Biochemist: The target is a polyketide cyclase from Bacillota, possibly one domain of it: MFEYSNKISSEVSVEKVWLNYKDVDNWAKWDSSIEHIELSGTFKKGTTGILKNFGMAPLEFVLTEVLEKESFSNKSELGPFSVVFTHTIVVEKNMVTIEHGVNVDGPDKNKVQEIGNLIASSIPDAMNKLLEISK

The starting nanobody, numbered sequentially along its chain, is: QVQLQESGGGLVQPGGSLRLSCAASGSNRPIAYAGWYRQTPGNQRELVATIGSRGIKLYADSLKGRFTISRENAENTVYLQMNSLKPEDTAIYYCKYVLKYDEDPSDSYWGQGTQVTVSS

This is the structural model for those sequences.
């Protein structure tokens, strides 16, 4: 199993960060790895969508947890591999901290590591851009 | 209840073409997205192509240029045009519809599958 997470703190509105999370069809504005993304319904547990990253096959994903202004997670299958993304928001005083994580599991530990590293490499930049558009 | 009816599969020679269709009945809800998947024995289903509510078409990279997804809104039907077929395209092809809900999670429906066999 591959696991990675990154945290960034900023003086931003938690409401704006959450609105940008909910606006799934426009995630490409802050995550440059996304060619196209589309959510099939409302931003709640069980809703599915389609994601296409540059250089990868399109994937279906499902929202597996949604807690208003606190966290959400989504899961995809990439062939025999499972990919789980986690997103959390913590507010302390005048600071908002976001954490984005990814877990990859499946057969062939070398391929799990390769997939995980590729996905993780884009997470810090996407988080920075998310915070920039949430100011 | 939503029912999906697939057609257009069969036996074809390498280099040939087939057009799969998938008609949905039993609902007036908008389609969030629809797509085609395929499965060979011993393997998981793989996504072949999808078409979203805004008409955006997405393909597995290896199939781009040979396969075209489209839909006919008036008849609630999704098509997969398959050209230049190769023996490795032999599989059971499934359509999937995902319908929008206002209040609940998305509903998804699968077709029964249609066999495509590419053999000389």
């Amino acid at each position: 199993m591959f696991e990675y997470s990154n945290k960034i703190s900023s003086e931003v509105s938690v409401e704006k960060v959450w609105l940008n999370y909910k606006d799934v069809d426009n995630w490409a504005k802050w995550d440059s790895s996304i060619e196209h993304i589309e959510l099939s319904g409302t931003f709640k547990k069980g809703t599915t969508g389609i994601l296409k990253n540059f250089g990868m096959a399109p994937l279906e994903f499902v929202l597996t947890e949604v807690l208003e202004k606190e966290s959400f997670s989504n899961k995809s299958e990439l062939g025999p591999f499972s990919v789980v993304f986690t997103h959390t928001i913590v507010v302390e005083k005048n600071m908002v901290t976001i954490e984005h994580g990814v877990n990859v599991d499946g057969p062939d530990k070398n391929k799990v590591q390769e997939i995980g590293n590729l996905i993780a490499s884009s997470i810090p930049d996407a988080m920075n851009k998310l915070l920039e558009i949430s100011k | 209840q939503v029912q999906l009816q697939e057609s257009g599969g069969g036996l074809v020679q390498p280099g040939g073409s087939l057009r799969l269709s998938c008609a949905a009945s039993g609902s007036n809800r908008p389609i969030a997205y629809a797509g085609w998947y395929r499965q060979t024995p011993g393997n998981q289903r793989e996504l072949v192509a999808t078409i979203g509510s805004r008409g955006i078409k997405l393909y597995a990279d290896s199939l781009k240029g040979r396969f075209t997804i489209s839909r006919e809104n008036a008849e609630n039907t999704v098509y997969l045009q398959m050209n230049s077929l190769k023996p490795e395209d032999t599989a059971i092809y499934y359509c999937k519809y995902v319908l929008k809900y206002d209040e609940d999670p998305s509903d998804s429906y699968w077709g029964q599958g249609t066999q495509v066999t590419v053999s000389s």

Where do they meet?

Structural biologist: All structures and binding effects here are computed, not observed. The site spans target strands carrying H36, E38, T48, I50 and E60, and loops carrying S40, K44 and P58. Binder Y33 lies across the strands, while binder Y37 and K96 pair with target E60.

Biochemist: Should I prioritize S106F, in CDR3?

Structural biologist: No, predicted binding falls sharply. Binder S106 hydrogen-bonds to target S40. Phenylalanine lacks the hydroxyl and may be too bulky, though the variant cannot be placed reliably. We keep serine.

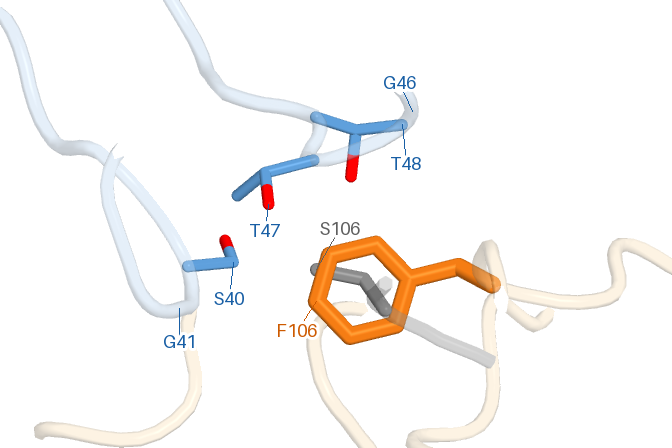
S106F near target S40, T47 and T48, with the old side chain gray, the new one orange and target residues blue. Throughout, dashed lines are the polar contacts of just the one model drawn; the text follows the consensus of the predictions, so the two can differ.

Biochemist: Is binding stronger or weaker with T50P, in CDR2?

Structural biologist: Stronger, by prediction. Threonine only grazes target I50, whereas proline rests against both I50 and P58. That nonpolar fit apparently outweighs a lost salt bridge between binder D61 and target K52. This becomes the best design so far.

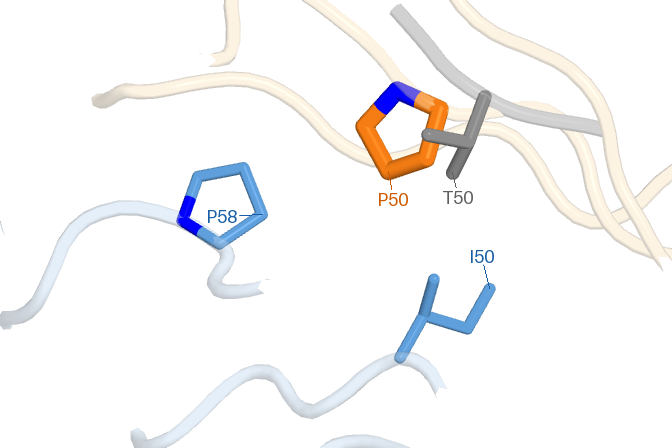
T50P with target I50 and P58.

Biochemist: How do L99I and P105G, in CDR3, affect the bound state?

Structural biologist: They stabilise it in the model, and both carry forward. The old residues brushed target S40 and lay against G46, respectively; neither replacement makes lasting contact. Binder E103 loses its backbone hydrogen bond to target K44, but binder D104 gains a backbone-to-backbone bond with target T42. Glycine may let the loop resettle, though neither change is tested alone.

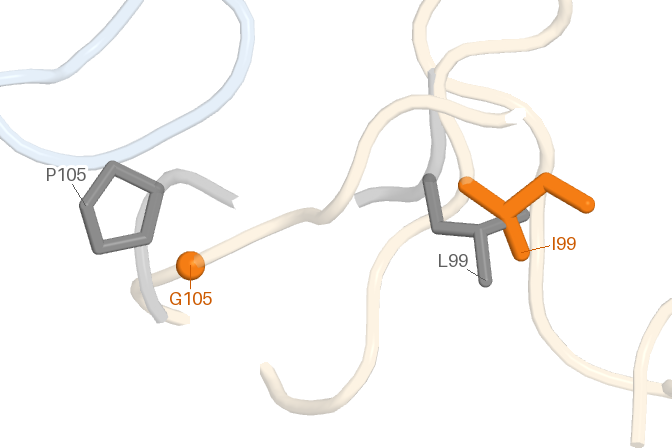
P105G and L99I, with the old binder laid onto the new pose.

Biochemist: Would G52F, I56R and D104G loosen the hold?

Structural biologist: No, the predicted hold tightens, so all three stay. In CDR2, F52 covers target H36, E38 and I50, a patch glycine hardly reached, and R56 leans on H36 as isoleucine did. G104 keeps the backbone bonds to target T42. Binder Y33 and S53 lose some contacts. The added aromatic surface plausibly helps, but the credit belongs to the set.

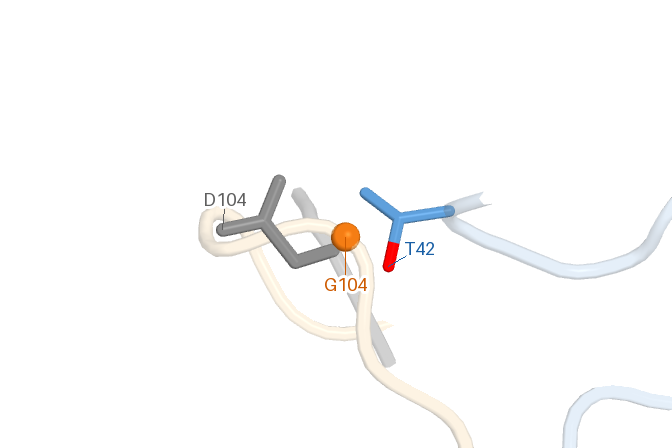
D104G with target T42.

Biochemist: Are Y33N, P50S and G104K together worth prioritizing?

Structural biologist: No, predicted binding drops steeply, and no dependable arrangement emerges. The changes remove the tyrosine spanning target S40, G49, I50 and E60, replace the proline against I50 and P58, and add a long side chain where the binder's backbone meets T42. Any could be responsible.

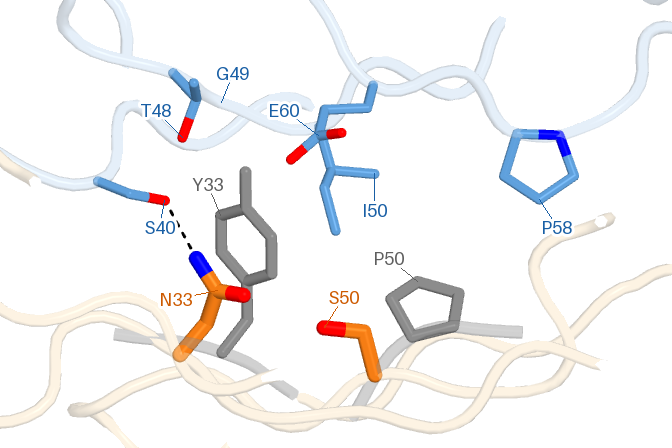
Y33N and P50S with target S40, T48, G49, I50, P58 and E60.

Biochemist: Stronger or weaker with N28I, S53R, R54K and Y101S?

Structural biologist: Stronger in the prediction, making this the best design so far. These positions span all three CDRs, and none touches the target persistently before or after. Elsewhere, binder K100 settles against target G41, and binder S106 adds a hydrogen bond to target T48's backbone. The benefit may be indirect; the contacts don't reveal which change matters.

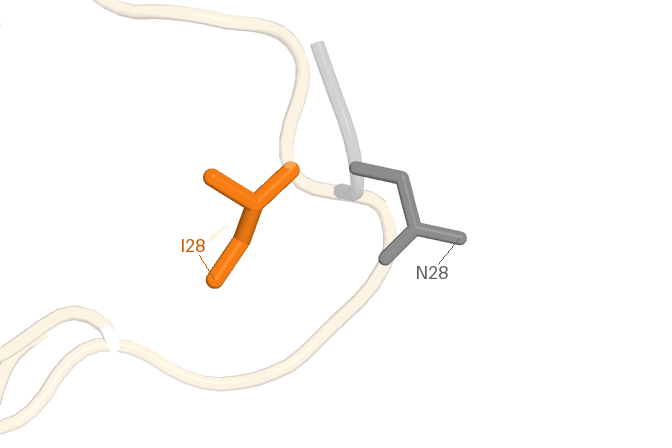
N28I, with no target residue close enough to be drawn.

Biochemist: What does Y33L, in CDR1, do to the bound state?

Structural biologist: It greatly destabilises the modelled complex. Leucine still touches target S40 and I50, but loses tyrosine's packing against G49 and E60 and its hydrogen bonds to T48 and E60. Hydrophobic bulk alone seems insufficient, so tyrosine stays.

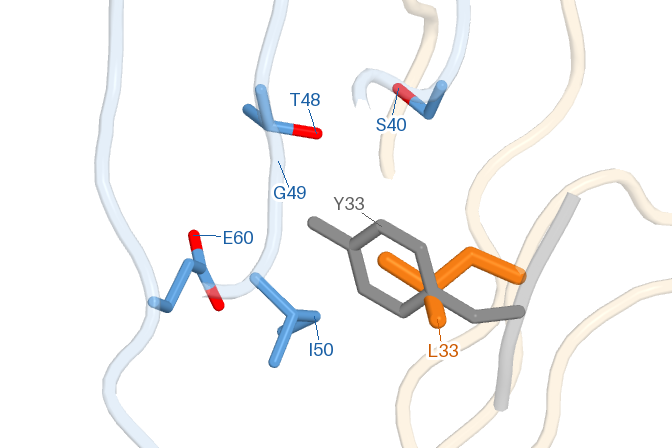
Y33L with target S40, T48, G49, I50 and E60.

Biochemist: Would you expect V98N, in CDR3, to loosen the hold?

Structural biologist: Yes, it is predicted to loosen. Valine only skims target S40, T48 and E60, while asparagine hydrogen-bonds to T48 and E60, and binder Y33 gains a bond to target G49's backbone. Those gains don't explain the outcome; perhaps stripping water from the amide costs more than they repay. Valine remains.

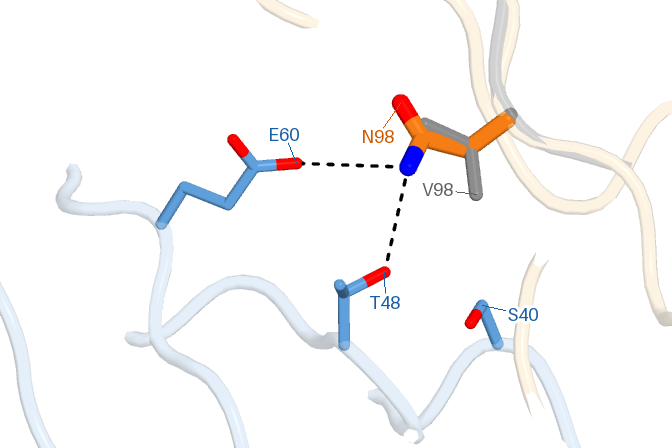
V98N with target S40, T48 and E60.

Biochemist: Should I prioritize R56K?

Structural biologist: There's no particular reason; predicted binding is about unchanged. Binder R56 by now hydrogen-bonds to target H36 as well as lying against it. Lysine keeps only the packing, suggesting that the bond adds little. We retain arginine.

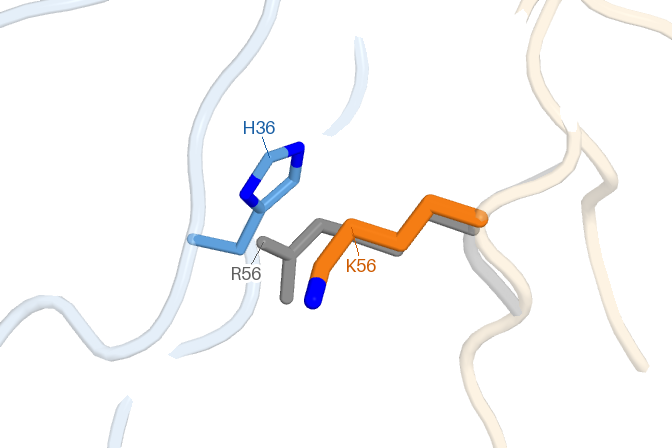
R56K with target H36.

Biochemist: Which word fits Y59K, E103D and S106P together, stronger or weaker?

Structural biologist: Weaker, and the predicted loss is large. In CDR2, position 59 remains at the fringe of target K52 and P58, but CDR3 loses its grip. Binder E103's backbone bond to target K44, present again in the best design so far, disappears. So do S106's bonds to target S40 and T48, and G104's to T42. Proline could distort the loop, but this step doesn't isolate it. We keep none of them.

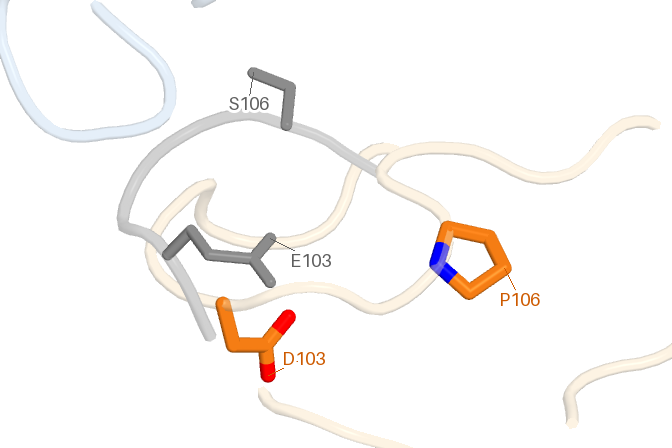
S106P and E103D, with the old binder laid onto the new pose.

Biochemist: How would you characterise the impact of P50L?

Structural biologist: The computed complex is much less stable. Leucine reaches target I50 but not P58, and other contacts go, including binder Y37's hydrogen bond to target E60 and binder L58's packing against target H36. The larger side chain probably shifts the surrounding interface, so proline stays.

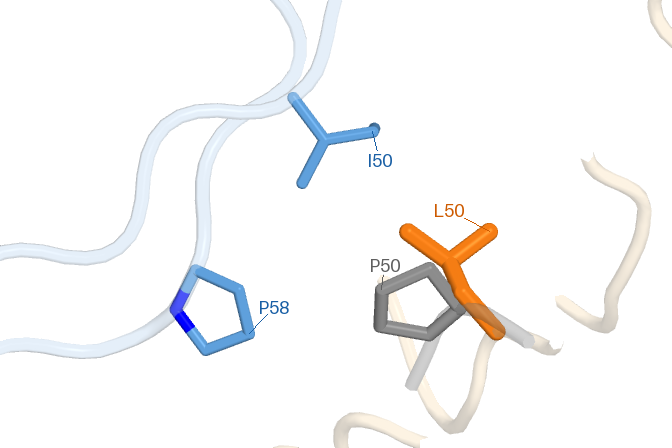
P50L with target I50 and P58.

Biochemist: Would P50R with G104T loosen the hold?

Structural biologist: Yes, severely, according to the prediction, which yields no trustworthy placement. Arginine brings length and charge where proline met nonpolar target I50 and P58. Threonine may constrain the backbone that bonded to target T42. Their effects can't be separated, and neither is kept.

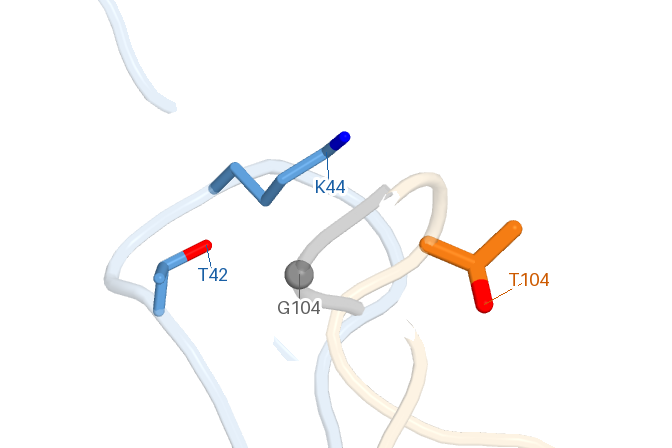
G104T with target T42 and K44, the variant laid onto the earlier design's pose.

Biochemist: Does E103W deserve priority?

Structural biologist: Not especially; modelled binding is about the same. The binder bonds to target K44 through its backbone here, which tryptophan does just as glutamate did. That probably explains why such different side chains are tolerated. Glutamate stays.

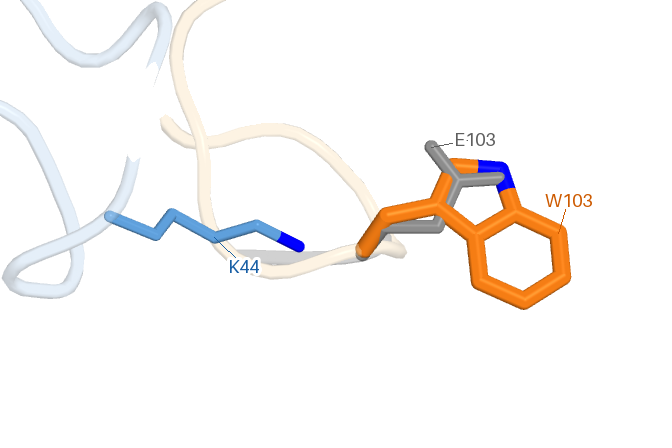
E103W with target K44.

Biochemist: Is S106L stronger or weaker?

Structural biologist: Far weaker, by prediction. Leucine lies against target S40, T47 and T48 but cannot make serine's hydrogen bonds. Binder K100 also leaves target G41, and binder E103 loses its bond to target K44. Taken with the phenylalanine result, this suggests a spot suited to a small polar residue, so we keep serine.

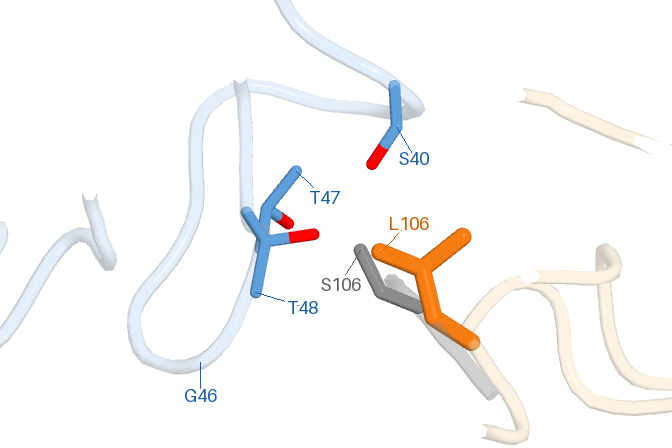
S106L with target S40, G46, T47 and T48.

Biochemist: What do P50T and G104D do to the bound state?

Structural biologist: They destabilise it in the model, and aren't kept. Both restore starting residues. Threonine meets target I50 but misses P58, while aspartate only brushes target K44 and G46, with the T42 bonds gone. Binder L58 and A60 lose contact with target P58 and A57, respectively. Binder D61 regains its salt bridge to target K52, apparently without compensating.

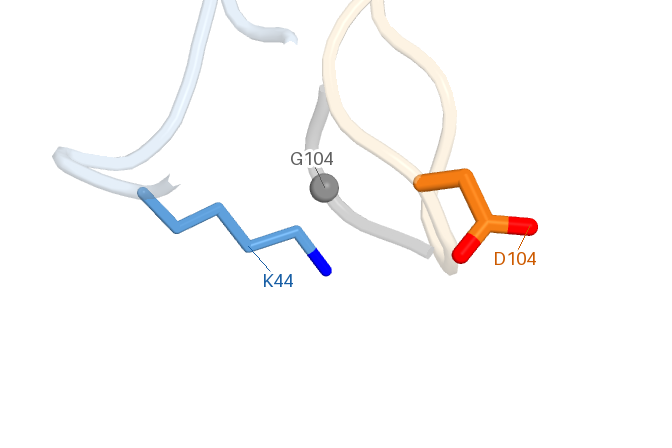
G104D with target K44, the old binder laid onto the new pose.

Biochemist: Which design is best overall?

Structural biologist: The one from step six, with a confidently modelled interface and far better predicted binding than the start. It carries N28I, T50P, G52F, S53R, R54K, I56R, L99I, Y101S, D104G and P105G: QVQLQESGGGLVQPGGSLRLSCAASGSIRPIAYAGWYRQTPGNQRELVAPIFRKGRKLYADSLKGRFTISRENAENTVYLQMNSLKPEDTAIYYCKYVIKSDEGGSDSYWGQGTQVTVSS

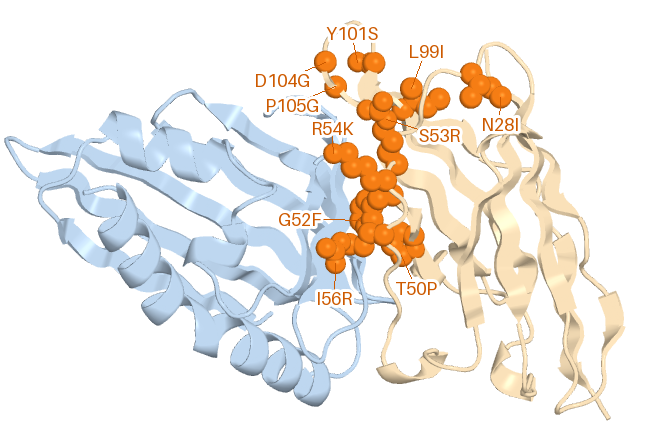
The final complex, with the target pale blue, the binder pale orange and side chains that differ from the start as orange spheres.

Biochemist: So what does this target want from a binder?

Structural biologist: The predictions favor tyrosine at binder position 33, packing across the strands and bonding to target T48 and E60, with binder Y37 and K96 also engaging E60. They favor compact proline at 50 against target I50 and P58, and a small hydroxyl at 106 for target S40 and T48. Phenylalanine at 52, covering target H36, E38 and I50, and glycines at 104 and 105, around the backbone contact with target T42, belong to favorable combinations but are untested singly.

Binder position 56 accepts arginine or lysine, and 103 accepts glutamate or tryptophan. The predictions argue against leucine at 33 or 50, bulky hydrophobic residues at 106, and asparagine at 98, despite its extra hydrogen bonds.